The target is the bacterial UPF0102 protein HOJ77_03100.

Target sequence: MAKHNKLGKDGELIAFMVLQRDGYNILQTNWKFQKAEVDIIAQKDGFLIFIEVKTRGSKKFGNPSDSIDKKKISLYKDAVEGYLEQYPSELEVRFDVVNIIIGKDETEIEHIPNAF

Starting minibinder sequence: QMKSPEILILLAIDQLKEMKENKIPIKRIKRYLYQMKDLLNRMKGVKVEVEEDSEGNLEFILYKDGKEIAREFFKKEEFQ

A model of the two together, with the target as the first chain:
């Protein structure tokens, strides 16, 4: 279900715009399957890419972590299987992270391919 | 690597071009315009206006430091 967290929604919009500008074909946003929710599903360069967007309001709390907990990784793998059952594809699967900091006077965006 | 609030302005301008070129549905355009307005209006020196006329056409206007730097019009008939 969509969240009312303004910071998270801002981060997802920014990630969407950056990926689209960088030539990614956005297939799904906020796609849900059972217990899993994937922020962005895209394709580019022969990859089917499942993307986690991590957003923070300030560098004061450190950079968004590159690591994703094991339970989330398992849910993403379940989502891949569910997605491929609905939308068969021969593309190689890839998992990315987009880290975003949206502060009062700062915006930082980092796209990490093959993050997990 | 991208640190300036101005990058959000550039991303918004690119998104406006994408929406016109890909002729996405007008309802989706409206959602994106208001999301961009909400995000951008929190930036210092930035003001975004989104207007809808009686025919359902949409206009997006972006100002930086009191100067208009982008304007885009979406005619409903072209984006169904």
């Amino acid at each position: 279900m969509a969240k009312h967290n303004k910071l998270g929604k801002d981060g997802e919009l920014i990630a969407f715009m950056v990926l689209q500008r960088d030539g990614y074909n956005i297939l799904q946003t906020n796609w849900k399957f059972q217990k899993a929710e994937v922020d962005i599903i895209a394709q580019k360069d022969g990859f089917l890419i499942f993307i986690e967007v991590k957003t923070r309001g300030s560098k004061k709390f450190g950079n968004p972590s590159d690591s994703i907990d094991k339970k989330k990784i398992s849910l993403y793998k379940d989502a891949v299987e569910g997605y491929l059952e609905q939308y068969p594809s021969e593309l190689e699967v890839r998992f990315d992270v987009v880290n975003i900091i949206i502060g009062k006077d700062e915006t930082e965006i980092e796209h990490i391919p093959n993050a997990f | 690597q991208m640190k300036s609030p101005e990058i959000l302005i550039l991303l918004a301008i690119d998104q406006l071009k994408e929406m016109k070129e890909n002729k996405i549905p007008i309802k989706r355009i409206k959602r994106y315009l208001y999301q961009m307005k909400d995000l951008l209006n929190r930036m210092k020196g930035v003001k975004v206006e989104v207007e809808e006329d009686s025919e359902g056409n949409l206009e997006f206007i972006l100002y930086k430091d009191g100067k208009e730097i982008a304007r885009e019009f979406f005619k409903k008939e072209e984006f169904q």

All structures and binding outcomes described here are computed predictions, not measurements.

What does Q1A/K3R/L8T do to the starting design? The binder's Leu8 rests against the target's Ile14, while Lys3 grazes target Thr107 and Gln1 has no steady partner.

Prediction: The variant is expected to be a much weaker binder and is dropped. It cannot be placed reliably on the target, possibly because the small, polar Thr8 covers Ile14 poorly.

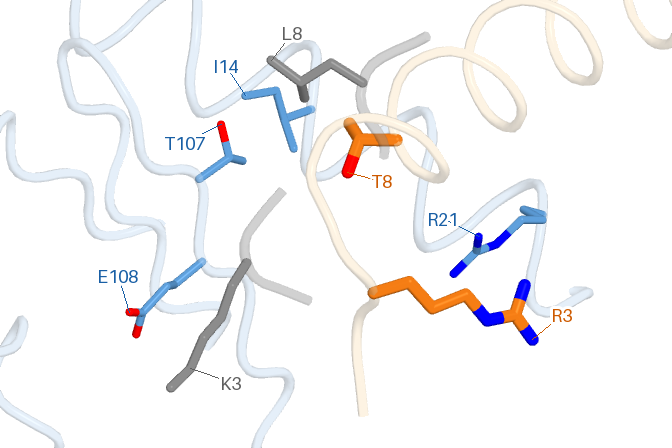
L8T and K3R, overlaid on the parent's pose near Ile14, Arg21, Thr107 and Glu108, with old side chains gray, new ones orange and target residues blue. In every panel, a dashed line is a polar contact in that particular model; a bond that most other predictions lack is treated as absent in the text.

How does E18D/Y32K/L39P fare? Glu18 meets the target's Gln20, Tyr32 its Phe16, and Leu39 its Asp10, Leu13 and Ile14.

Prediction: These mutations are expected to reduce affinity sharply, so the parent stays. No dependable binding mode emerges. Proline may disrupt the binder's second helix, although the other mutations also alter contact residues.

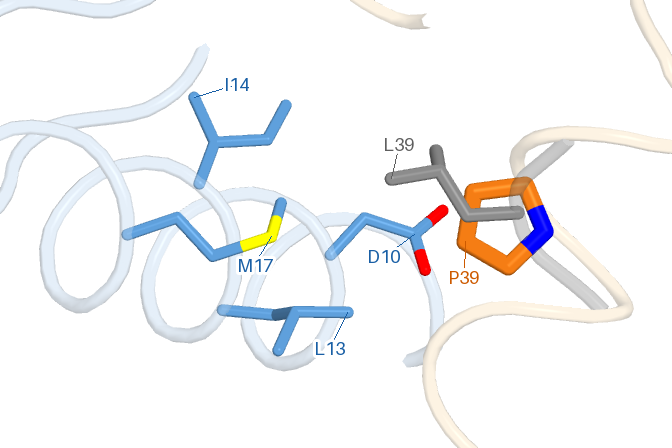
L39P, overlaid on the parent's pose near target Asp10, Leu13, Ile14 and Met17.

What about L8F/D14S/K44V? Leu8 lies against the target's Ile14 and Asp14 against its Arg21, while Lys44 brushes its Asp105.

Prediction: A far weaker binder is expected, and it is set aside. Its placement is uncertain. Losing the negative charge beside Arg21 could matter, but this step cannot separate the three mutations.

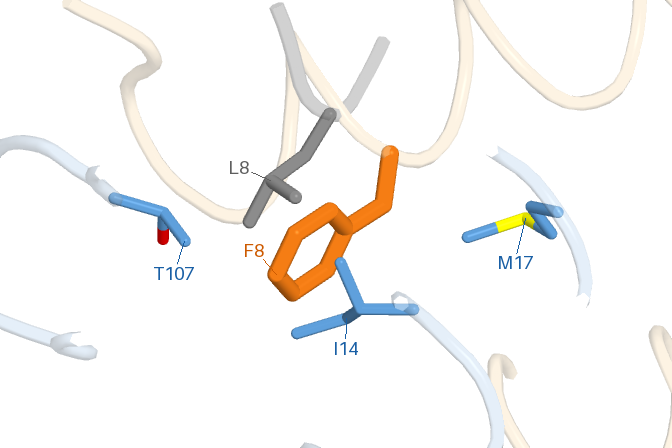
L8F beside target Ile14, Met17 and Thr107.

What follows from D14M/L39Y/R42I? Asp14 contacts the target's Arg21, and Leu39 its Asp10, Leu13 and Ile14. Arg42 forms a salt bridge with target Asp10 and lies against the like-charged Lys6.

Prediction: The combination is expected to reduce affinity greatly and is not kept. The model finds no convincing complex. Isoleucine cannot make the salt bridge, and tyrosine may be too bulky at position 39.

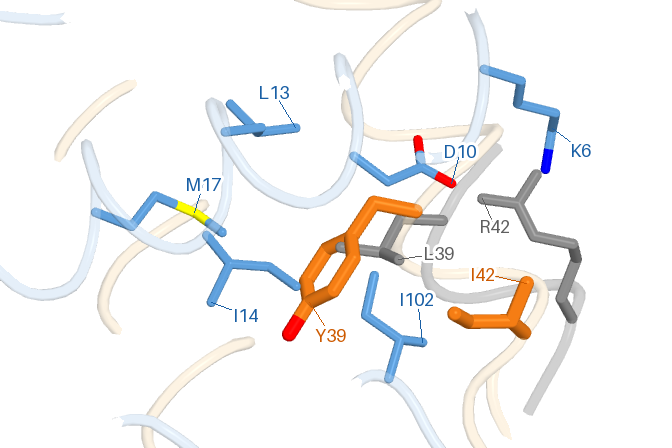
L39Y and R42I near target Lys6, Asp10, Leu13, Ile14, Met17 and Ile102.

What is the effect of Q1S/L10S? Neither Gln1, at the binder's tip, nor Leu10, in its first helix, steadily contacts the target.

Prediction: This pair is expected to enhance affinity, and the variant becomes the parent. Ser1 hydrogen-bonds to the target's Glu108, and Ser10 lightly touches its Arg21. The new bond may help fasten the binder's tip to the target's strand.

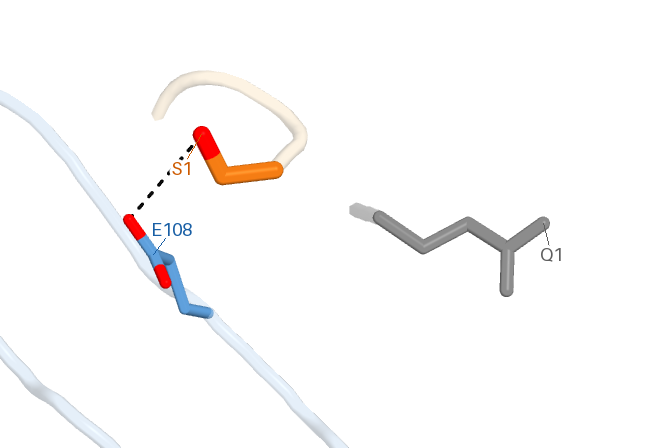
Q1S beside target Glu108.

How does L8F/M36L compare with this parent? Leu8 contacts the target's Ile14 and Thr107, and Met36, in the second helix, leans on its Met17.

Prediction: It is expected to be a weaker binder, so the parent stands. Phe8 additionally reaches target Ile109 and the binder's tip gains contacts, but Leu36 only skims target Leu13 and Met17. Binder Leu11, Asp14 and Tyr32 lose contact with target Val18, Arg21 and Phe16, respectively. The losses along the target's helix apparently outweigh the gains.

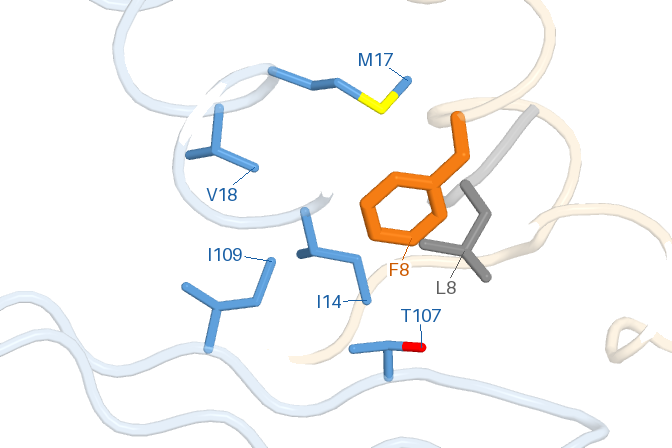
L8F among target Ile14, Met17, Val18, Thr107 and Ile109.

What happens with S4P/L11V/R42H? Ser4 touches the target's Glu106 and hydrogen-bonds to its Thr107. Leu11 sits against target Met17, Val18 and Arg21, and Arg42 pairs with target Asp10 beside Lys6.

Prediction: The set is expected to reduce affinity severely and is discarded. No trustworthy arrangement is found. Any of the three could contribute: proline cannot donate hydrogen bonds, valine has less reach than leucine, and histidine is usually uncharged.

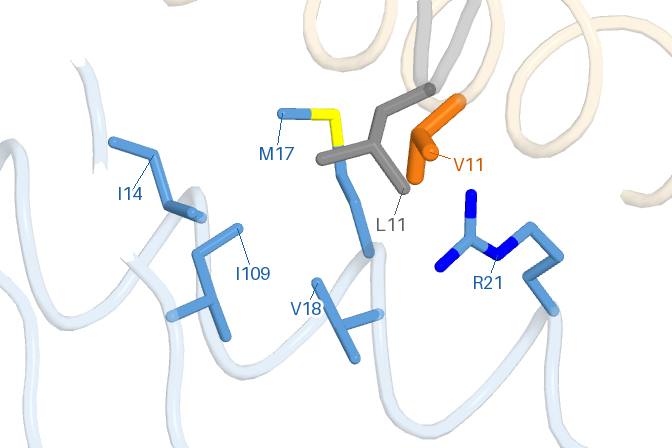
L11V, overlaid on the parent's pose near target Ile14, Met17, Val18, Arg21 and Ile109.

What does S4T/I7L/E18N bring? Ser4 contacts the target's Glu106 and hydrogen-bonds to its Thr107, which Ile7 also touches. Glu18 just reaches target Gln20.

Prediction: A stronger binder is expected, and it takes over as parent. Thr4 keeps the bond to Thr107 and adds hydrogen bonds with the backbone of target Gly103, Asp105, Glu106 and Thr107. Ser1 gains a bond to target Glu106, while Leu7 and Asn18 keep their predecessors' contacts. The network around the target's hairpin turn is a plausible cause, though no mutation is tested alone.

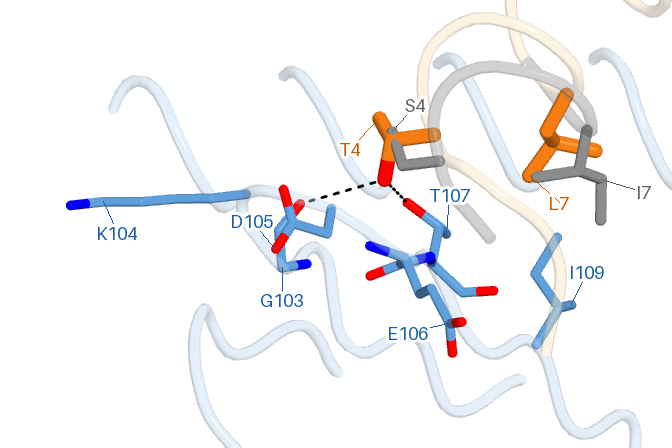
S4T and I7L beside target Gly103 through Thr107 and Ile109.

Where does S1N/P5K/R28E lead? Ser1 bonds to the target's Glu106 and touches its Glu108. Pro5 and Arg28 make glancing contact with target Asp105 and Thr29, respectively.

Prediction: Affinity is expected to stay about the same, and the parent is retained. Asn1 bonds to both glutamates, but Lys5 and Glu28 have no steady partners, and Thr4 no longer rests against Glu106. These small changes may cancel.

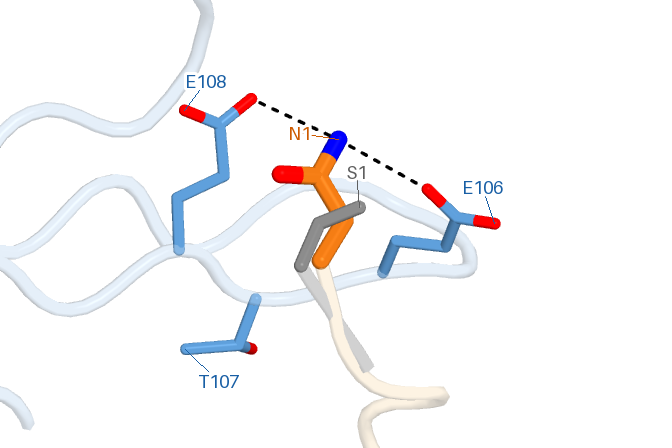
S1N near target Glu106, Thr107 and Glu108.

What comes of Q15M/I24L/Y32L? Gln15 touches the target's Met17 and hydrogen-bonds to its Gln20. Ile24 and Tyr32 both contact target Phe16.

Prediction: The variant is expected to bind about as well as the parent and is not adopted. Met15 trades the hydrogen bond for contact across Phe16, Met17 and Gln20. Leu32 still meets Phe16 but Leu24 does not, so gains and losses may balance.

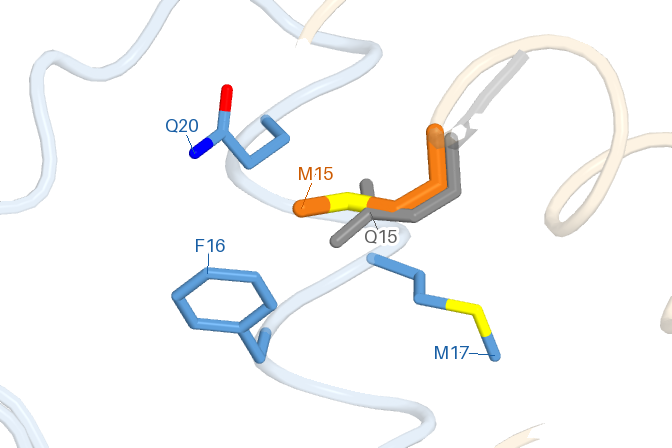
Q15M beside target Phe16, Met17 and Gln20.

How does the binder respond to L16A/I24V? Leu16 has no lasting target contact, and Ile24, in a loop, touches the target's Phe16.

Prediction: Little change in affinity is expected, and the parent remains. Neither new residue steadily meets the target, which suggests that the contact from position 24 is dispensable.

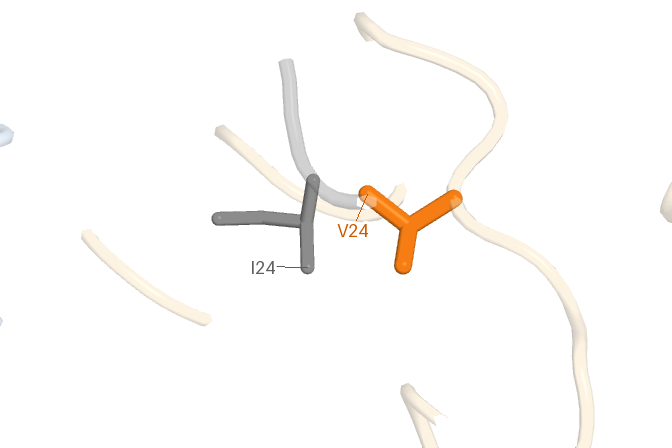
I24V, with the parent overlaid on the variant's pose and no target residue close enough to draw.

What does L8F/Q15L/M43R do? Leu8 contacts the target's Ile14, and Gln15 touches its Met17 while bonding to its Gln20. Met43 has no steady partner.

Prediction: These mutations are expected to enhance affinity and are carried forward. Phe8 spans Ile14 and target Thr107, and Leu15 covers target Phe16, Met17 and Gln20. Asn18 now hydrogen-bonds to Gln20, and Arg43 grazes target Asp10 and Ile102. Broader nonpolar contact, with Gln20 still bonded, may explain the gain. Credit stays with the set, since Phe8 also appears in two variants predicted to be weaker and the similar Met15 comes with no net gain.

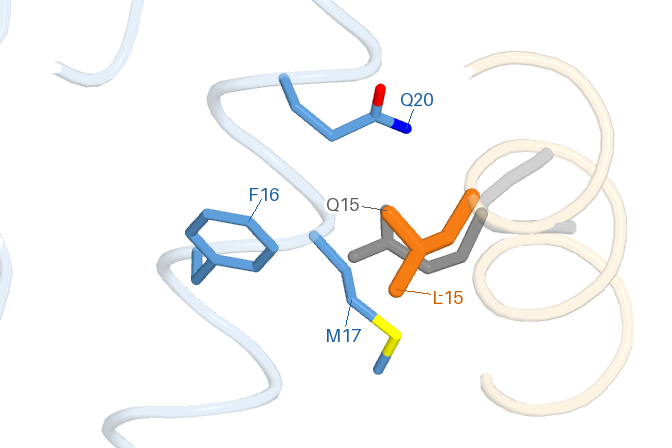
Q15L beside target Phe16, Met17 and Gln20.

What about P25G/I29V/E51F? These residues lie in a loop, the second helix and a strand, all without steady target contact.

Prediction: The variant is expected to be a comparable binder, so the parent is unchanged. The replacements do not engage the target either, which probably explains the result.

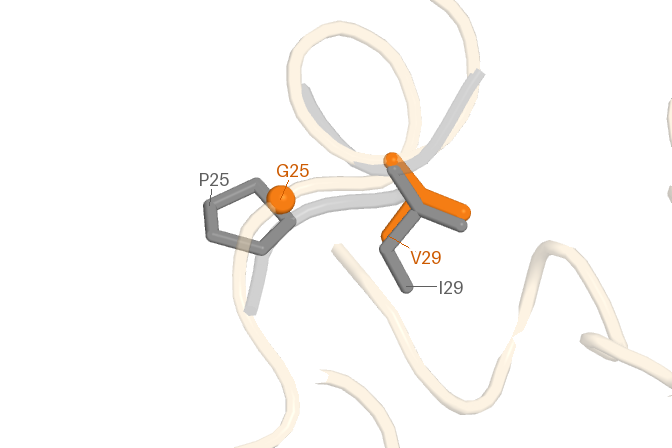
P25G and I29V, with no target residue close enough to draw.

How does P25G/K30R/E77K fare? Pro25 and Glu77 sit in loops and Lys30 in the second helix, none holding on to the target.

Prediction: No real shift in affinity is expected, and the mutations are left behind. None gains a lasting contact, so even the charge reversal at position 77 seems too remote to matter.

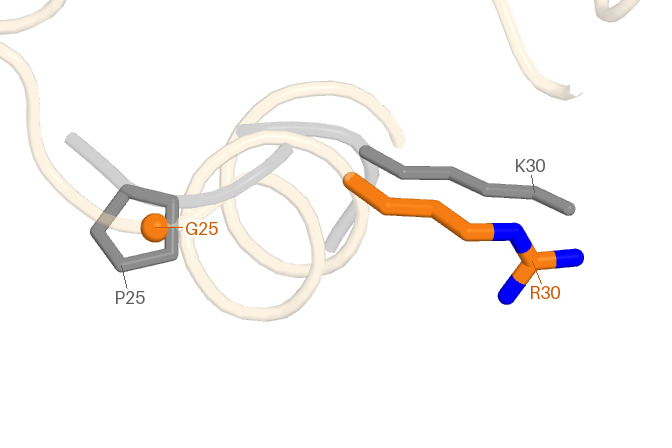
P25G and K30R, with no target residue near enough to show.

What is the effect of R28E/R31K/Q35M in the second helix? Gln35 lies against the target's Leu13, while the two arginines have no steady partners.

Prediction: Expected affinity is essentially level with the parent, which stays. Met35 keeps the Leu13 contact and binder Tyr32 joins it. Either side chain appears adequate at position 35.

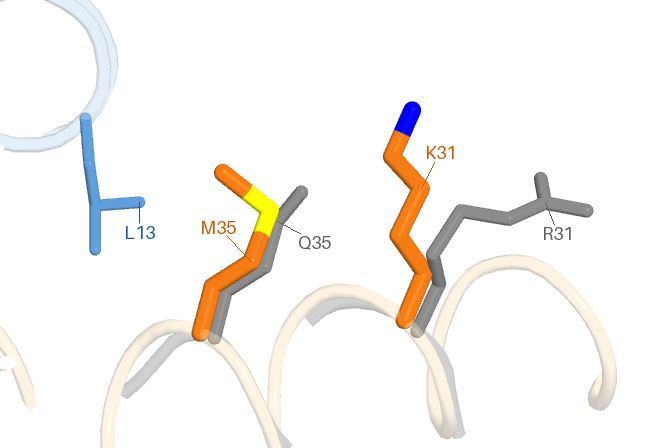
Q35M and R31K, with target Leu13.

What happens with P5R/R31K/F79Q? None of the three original residues maintains contact with the target in this parent.

Prediction: A binder of similar strength is expected, and it is not taken up. Lys31 brushes target Thr29, while Phe8 loses target Thr107 and Leu39 loses target Ile14. The contacts do not explain why those losses cost so little.

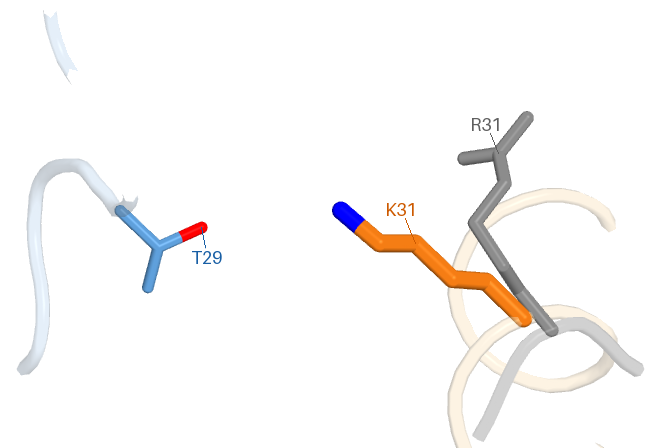
R31K near target Thr29.

The best design overall comes from the L8F/Q15L/M43R step and carries Q1S/S4T/I7L/L8F/L10S/Q15L/E18N/M43R. It is expected to be a much stronger binder than the starting design, and its interface is modelled with confidence.

Final sequence: SMKTPELFISLAIDLLKNMKENKIPIKRIKRYLYQMKDLLNRRKGVKVEVEEDSEGNLEFILYKDGKEIAREFFKKEEFQ

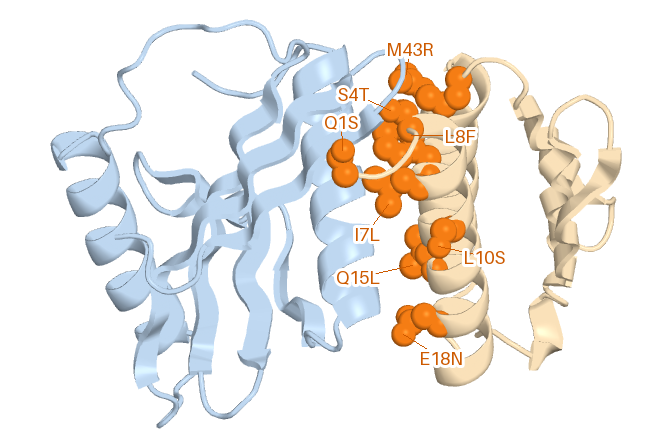
The final complex, with the target pale blue, the binder pale orange and side chains that differ from the start as orange spheres.

What does this target want from a binder? The predictions favor nonpolar coverage of the target's helix from Leu13 to Val18, supplied by binder Phe8, Leu11, Leu15, Tyr32, Met36 and Leu39. At the target's hairpin, they favor small hydrogen-bonding residues, Ser1 and Thr4, with Met2 pairing backbone to backbone with target Thr107 and Leu7 resting on target Thr107 and Ile109. Polar partners line the edges: binder Asp14 by target Arg21, Asn18 bonded to target Gln20, and Asp38 and Arg42 in salt bridges with target Lys6 and Asp10, respectively.

The predictions disfavor variants that put proline at binder position 4 or 39, shrink the side chain at 8 or 11, introduce Leu36 or Tyr39, or remove the charge at 14 or 42. Each warning rests on combined mutations, so individual blame is uncertain. Mutations away from the interface are expected to do little for affinity.